The target is a DUF695 domain-containing protein from Pseudoalteromonas.

Target sequence: MKIPAANSAPWNIAESDNGGMPRLIRYRTDLAPFIANSDYPQRLVIIWEYDADNLNGMPSTEQSETMKCFENALDATLDSDRLAVLSLVFTCNGSREWHYYINRVDEVGLRINTALSEFPKLPIHLQVENDPEWEQISLVYQICGV

Starting binder sequence: MRFYLKYERKGEPNTEMTLRMSPREFISILRRFHNSLSERYPLSSVIRVIIENIDLREIGEVDLTLEEFGELIRELEEAEQ

Predicted starting complex, target first:
């Protein structure tokens, strides 16, 4: 069974209160059949830190537009052959996180590097950890009733 | 355990990430990076590699050909047996 493309997937938005700050969770709802897919045992998190003064922890319109360009660039290079599966995006308190399930961290890293070569230096950090049971998206599904 | 990996190629954007995994798993990732780079570039190509074991505060920075990088990885693999 083939994982659907992220850009045609159904997406929901949920909000929670994280210590008095709003936390937005944007997540695709079509991944339940793929939980713990053995082809994607690792989770890549791309963390973008931004200035959120006077915006209750949210990015400005201009920052959001830049983040959209970034997300589109990564989708074009990572999703066409499902090298990385975007599952959810957290936004809270000056930080936005894109969570991808992956298998080939080496190829993913090289493609991201290439896709961003025309961008100015972005305030992003990449983190990789094992998540063979897909615990992060499973928790979101449990909380949000999927 | 937390590992930092950065490698730089002349005239191209850097690849940089933090990885939370065991030392054995991290060495496996280095092998995979080496394989991918070797498919793209000759073994005589030079890269700069920065590796840090964040938890043990051990850092190494060195310029290597891809051939030398492969030899370093082999030594790390042997030490982990």
């Amino acid at each position: 069974m083939k994982i659907p493309a992220a850009n045609s997937a159904p997406w929901n938005i949920a909000e929670s209160d994280n210590g008095g700050m709003p936390r937005l969770i944007r997540y695709r709802t079509d991944l339940a059949p793929f939980i713990a897919n053995s082809d994607y045992p690792q989770r890549l998190v791309i963390i973008w830190e931004y200035d959120a003064d006077n915006l209750n922890g949210m990015p400005s319109t201009e920052q959001s537009e830049t983040m959209k360009c970034f997300e589109n660039a990564l989708d074009a290079t990572l999703d066409s052959d499902r090298l990385a599966v975007l599952s959810l995006v957290f936004t809270c308190n000056g930080s936005r996180e894109w969570h991808y399930y992956i298998n080939r961290v080496d190829e993913v890293g090289l493609r991201i590097n290439t896709a961003l070569s025309e961008f100015p230096k972005l305030p992003i950090h990449l983190q990789v950890e094992n998540d063979p049971e897909w615990e992060q998206i499973s928790l979101v599904y449990q909380i949000c009733g999927v | 355990m937390r590992f930092y990996l950065k490698y730089e190629r002349k005239g191209e954007p850097n690849t940089e990430m933090t990885l939370r995994m065991s030392p054995r798993e991290f060495i496996s990732i280095l092998r995979r990076f080496h394989n991918s780079l070797s498919e793209r570039y000759p073994l005589s190509s030079v890269i700069r590699v920065i590796i840090e074991n964040i938890d043990l505060r051990e850092i190494g920075e060195v310029d290597l050909t891809l051939e030398e990088f492969g030899e370093l990885i082999r030594e790390l693999e042997e030490a982990e047996q």

The structures described here, and every call on whether a mutation strengthens, weakens or preserves binding, are computed rather than measured.

According to the structural model, changing R to D at position 32 of the binder increases binding to the target. R32, in the binder's first helix, forms a salt bridge with target D106 and a hydrogen bond to the backbone of target N103, but it also lies near the positive charge of target R104. D32 gives up those bonds and rests against D106, itself a like charge. The contacts do not readily explain the gain, though removing a long cation from beside R104 may help. This mutant becomes the working design.

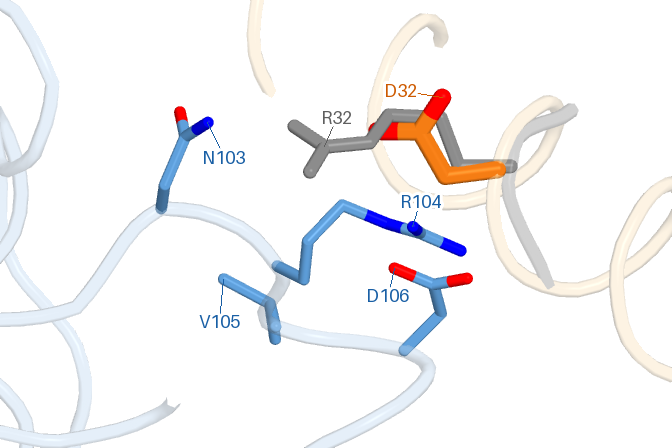
R to D at binder position 32, with the old side chain in gray, the new one in orange, and target N103, R104, V105 and D106 in blue. These views use one predicted model apiece and draw its polar contacts as dashes; the description keeps to bonds found in a majority of the models.

After R to H at position 20 and E to Y at position 25, the binder is predicted to bind much more loosely. In the binder's second strand, H20 keeps the backbone pairing with target V128 and lies against target Q127 and E129, but lacks the arginine's salt bridge to E129. In the first helix, Y25 only grazes target N130, to which E25 hydrogen bonds. Either lost polar contact could be responsible, and neither mutation is kept.

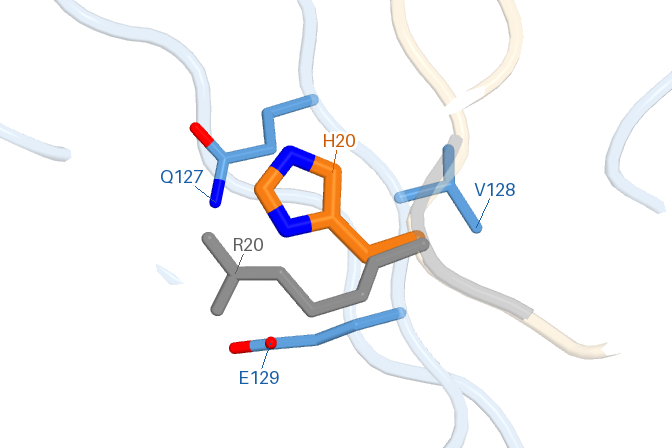
R to H at binder position 20, with target Q127, V128 and E129.

Were the binder to take on E to A at position 16 and S to Y at position 36, the predicted result would be a large loss of binding. In the working design, strand residue E16 hardly reaches target L126, while helix residue S36 hydrogen bonds to target R104 and D106. The mutant cannot be placed reliably on the target and is dropped. A tyrosine ring may be too big for the serine's close-fitting polar site, but the two mutations are not tested apart.

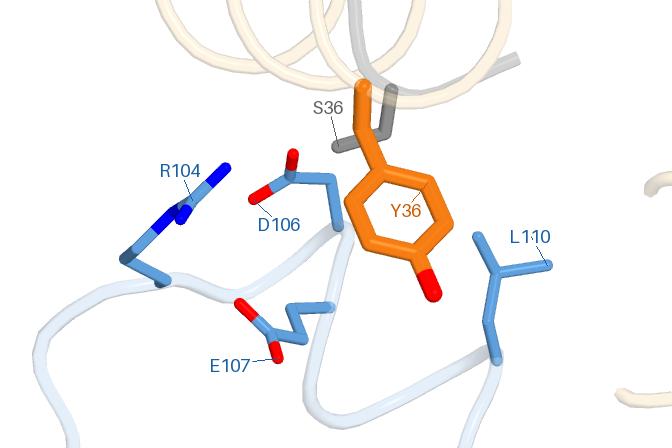
S to Y at binder position 36, with target R104, D106, E107 and L110.

Under Y to E at position 7 and L to R at position 37, the predicted affinity moves downward. Y7, in the binder's first strand, and L37, in its first helix, both brush target L110. E7 has no consistent contact with the target, whereas R37 lies against L110 and hydrogen bonds to the backbone of target D106. Binder R20 also gains a hydrogen bond to target Q127. The cost of putting charges near a hydrophobic leucine may outweigh these new bonds, and the pair is set aside.

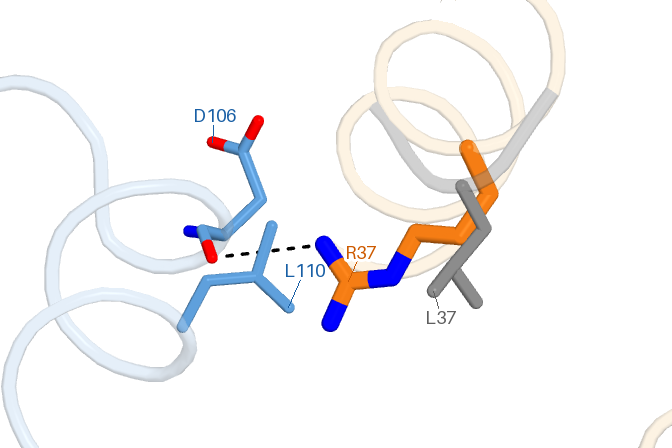
L to R at binder position 37, with target D106 and L110.

According to the structural model, E to D at position 16 together with D to Q at position 32 decreases binding. Binder D16 skims target L126 just as the glutamate does. Q32 still rests on target D106 and removes the pairing of like charges, which would ordinarily be welcome. The contacts do not account for the loss, and the working design keeps E16 and D32.

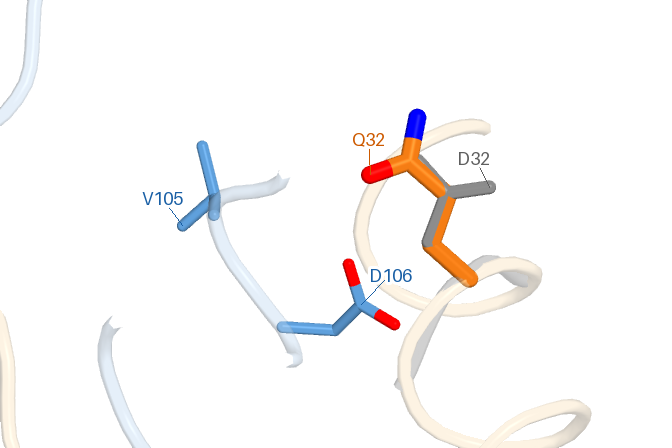
D to Q at binder position 32, with target V105 and D106.

After Y to I at position 7, the binder is predicted to bind more tightly. The tyrosine has only a glancing contact with target L110, and the isoleucine has no lasting contact with the target, so the interface offers no direct explanation. Beta-branched residues suit strands, and I7 may help by supporting the binder's own fold. The mutation joins D32 in the working design.

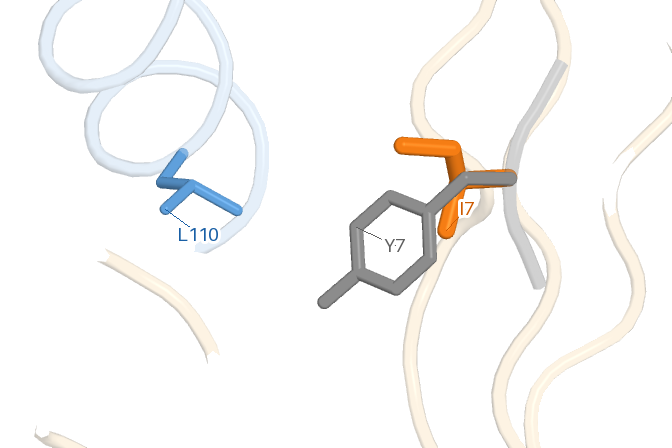
Y to I at binder position 7, with target L110.

Were the binder to take on L to F at position 37, the expected result would be essentially no change in binding. The phenylalanine ring settles against target L110, which the leucine only brushes. This helix position seems to have room for a larger hydrophobic side chain without rewarding the extra contact. The working design retains L37.

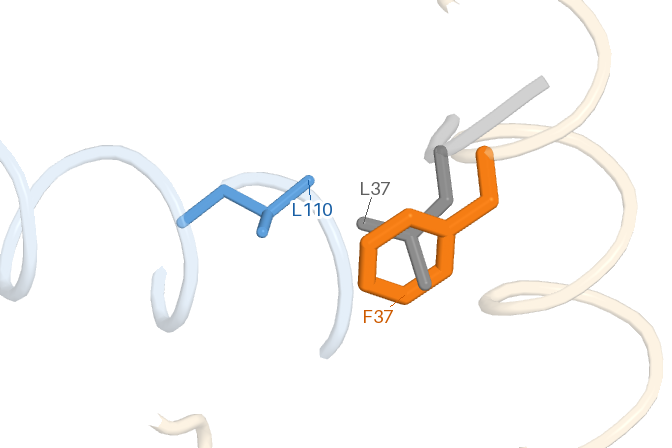
L to F at binder position 37, with target L110.

Under I to V at position 29, the computed affinity hardly moves. Either side chain reaches from the binder's first helix to target V105, and in the mutant, binder R40 also leans on target L110. Valine is one carbon smaller but still branched and nonpolar, which appears to be enough for this contact. I29 stays in the working design.

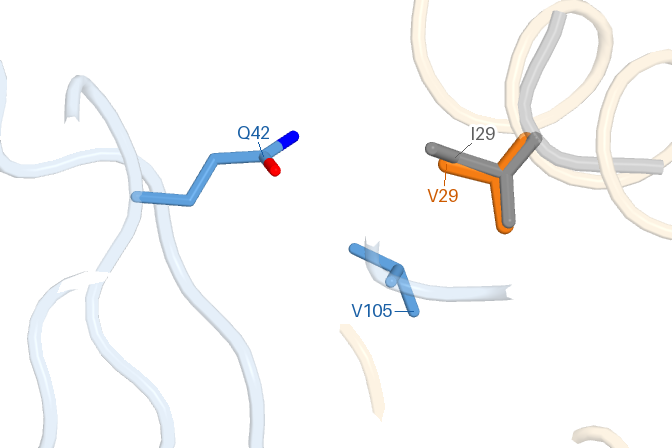
I to V at binder position 29, with target Q42 and V105.

According to the structural model, D to G at position 32 leaves binding about the same. Glycine sheds both the like charge beside target D106 and most of the contact with it, while binder R40 gains contact with target L110. Since having no side chain does as well as aspartate, the earlier gain at this position probably owes more to removing arginine than to adding an acid. D32 is retained.

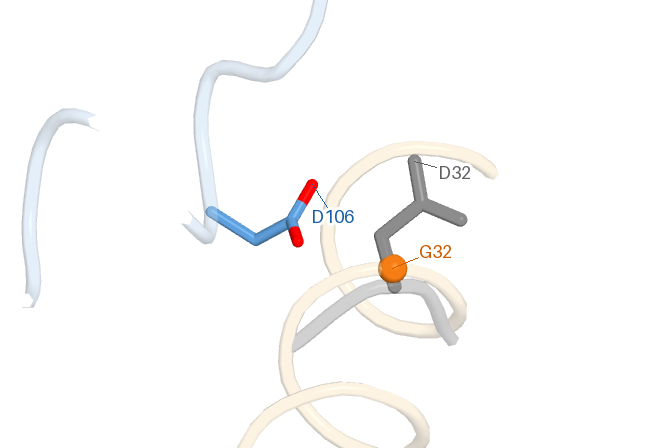
D to G at binder position 32, with target D106.

After P to V at position 13 and E to S at position 16, both in the second strand, the binder is expected to bind more tightly. V13 touches target N113 more lightly than the proline does, and S16 adds a faint contact with N113 to the existing one with target L126. Elsewhere, binder T15 loses its hydrogen bond to N113, while binder F33 and R40 close onto target L110. The pair may let the helix seat better over that leucine, though neither mutation can be credited alone. Both enter the working design.

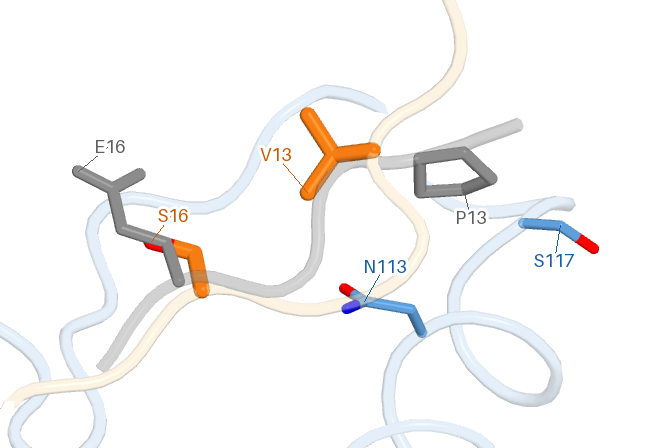
P to V at binder position 13 and E to S at position 16, with target N113 and S117.

Were the binder to take on I to Y at position 29, the modelled result would be a large loss of binding. Y29 keeps the contact with target V105 and extends to target Q42, forming a hydrogen bond. Further along the helix, however, binder F33 comes off target L110 and binder S36 loses its hydrogen bond to target R104. The bulky ring plausibly wedges the helix out of place, at a cost that its local gains cannot repay. The mutation is not kept.

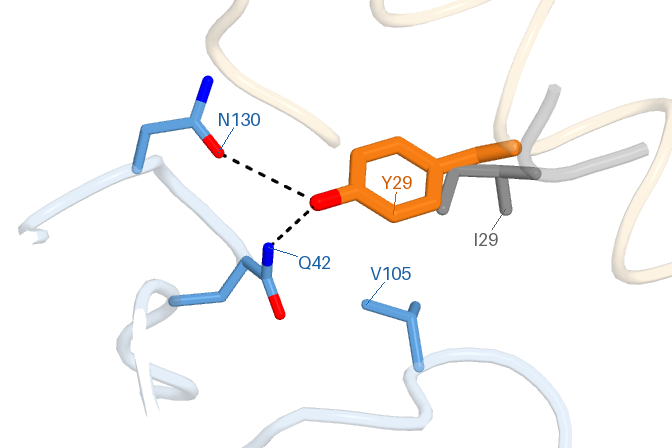
I to Y at binder position 29, with target Q42, V105 and N130.

Under M to L at position 21 and D to R at position 32, the predicted affinity falls. In the binder's second strand, M21 lightly touches target Q42, V128 and N130, and L21 no longer reaches V128. R32 stays against target D106 and regains its hydrogen bond to the backbone of target N103, but binder F33 leaves target L110 and binder S36 loses its bond to target R104. This agrees with the earlier comparison of arginine and aspartate, although L21 may contribute. Neither mutation is carried forward.

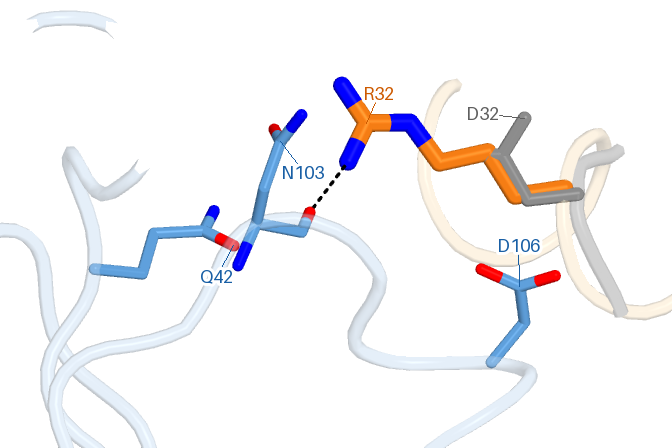
D to R at binder position 32, with target Q42, N103 and D106.

According to the structural model, R to L at position 20 combined with R to K at position 40 decreases binding. L20 preserves the backbone pairing with target V128 and lies along target Q127 and E129, but cannot form the salt bridge to E129. K40, though still positive, holds neither the arginine's salt bridge to target E107 nor its contact with target L110, perhaps for lack of reach. Binder L19 also slips off V128. Any of these losses could matter, and the working design keeps both arginines.

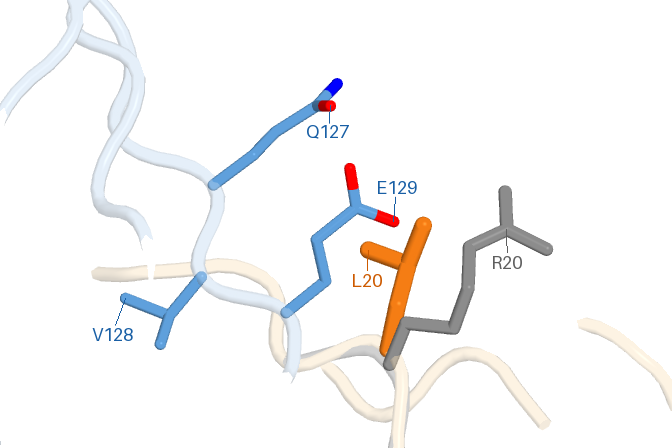
R to L at binder position 20, with target Q127, V128 and E129.

After I to K at position 29, the binder is predicted to bind far more loosely. The lysine still lies against target V105, but binder F33 and L37 both lose contact with target L110. A long, charged side chain seems poorly suited to this nonpolar spot and, like tyrosine, may disturb the seating of the helix. I29 is retained.

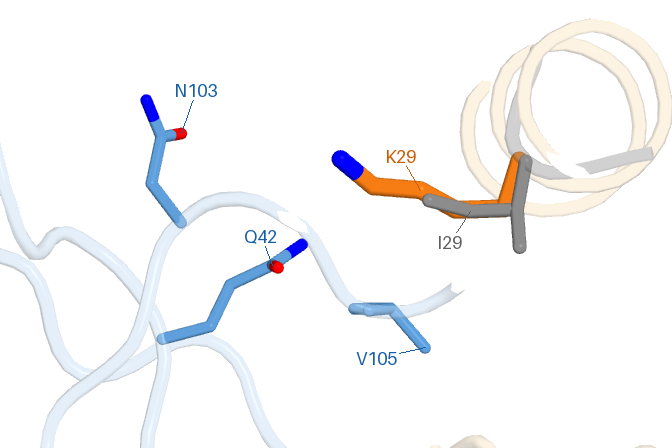
I to K at binder position 29, with target Q42, N103 and V105.

Were the binder to take on M to R at position 17, the predicted result would be a severe loss of binding. M17 projects from the binder's second strand to sit against V105 on the target's helix and L126 on its strand. The mutant yields no trustworthy bound arrangement, so the arginine's contacts are unknown. The likely problem is a charge forced into a hydrophobic site, and the working design keeps M17.

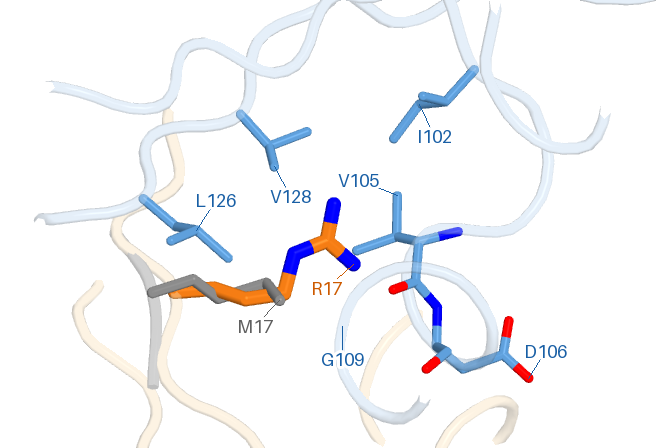
M to R at binder position 17, overlaid on the working design's pose, with target I102, V105, D106, G109, L126 and V128.

Under T to L at position 18, the computed affinity moves downward. Both residues pair through the binder's backbone with target L126 and V128. The threonine also hydrogen bonds to target H125, a bond that leucine trades for contact with target Q127. The hydroxyl, and perhaps threonine's preference for strands, appears to be worth more than the added bulk. T18 stays.

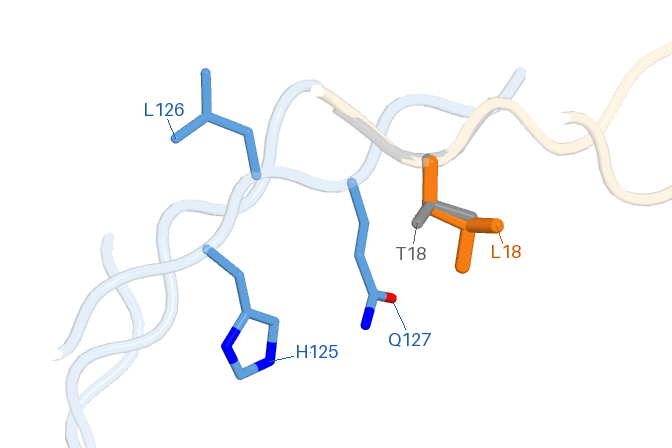
T to L at binder position 18, with target H125, L126 and Q127.

According to the structural model, V to T at position 13 with R to W at position 40 greatly decreases binding. T13 hydrogen bonds through backbone and side chain to target N113, which V13 only grazes, and binder T15 gains contact with target G109. W40 finds no stable partner, giving up the salt bridge to target E107 and the contact with target L110. Those losses offer the more obvious explanation, but the mutant does not separate the two changes. Neither is adopted.

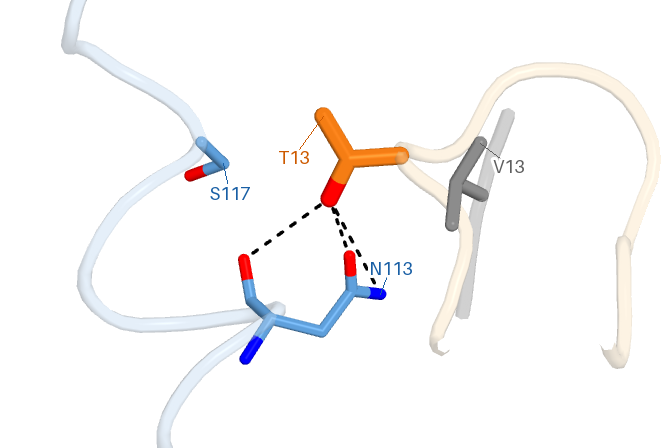
V to T at binder position 13, with target N113 and S117.

The best design overall carries Y to I at position 7, P to V at position 13, E to S at position 16 and R to D at position 32. It is predicted to bind far better than the starting binder, and its interface is modelled with confidence.

Final binder sequence: MRFYLKIERKGEVNTSMTLRMSPREFISILRDFHNSLSERYPLSSVIRVIIENIDLREIGEVDLTLEEFGELIRELEEAEQ

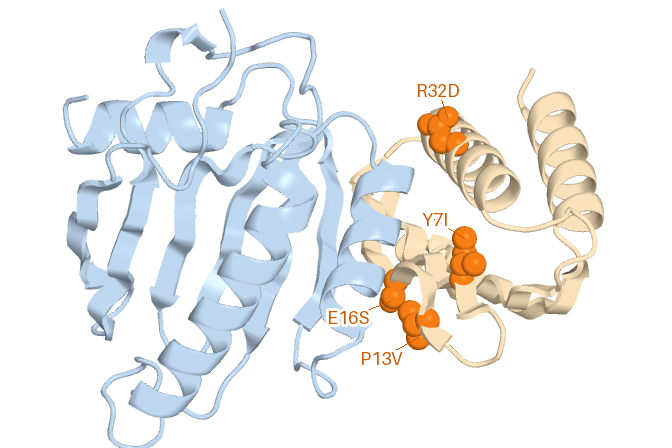
The final complex, with the target in pale blue, the binder in pale orange and the side chains that differ from the start as orange spheres.

Against this target, the predictions favor a binder that pairs a strand with the backbone of target L126 and V128 and lays a helix across target V105, D106 and L110. On the binder's strand, they favor hydrophobic M17 against target V105 and L126, and the hydroxyl of T18 beside target H125, with L19 covering target V128. On its helix, position 29 does best with a compact, branched, nonpolar side chain, either I or V. Binder F33 and L37 cover target L110, and F serves as well as L at position 37.

Around this core, the favored designs keep polar links from binder R20 to target E129, binder E25 to target N130, binder S36 to target R104 and D106, and binder R40 to target E107, although the evidence for each comes from paired mutations. Position 32 is best kept small, as D or G. Binder I7 and the combination of V13 and S16 are favored despite making little or no direct contact.

The predictions argue against a positive charge at binder positions 17 and 29, a large ring at 29, leucine at 18 and arginine at 32, and less certainly against bulk at 36 or replacing the arginines at 20 and 40. They also give little reason to pursue a new hydrogen bond if it costs a salt bridge or the helix's contact with target L110.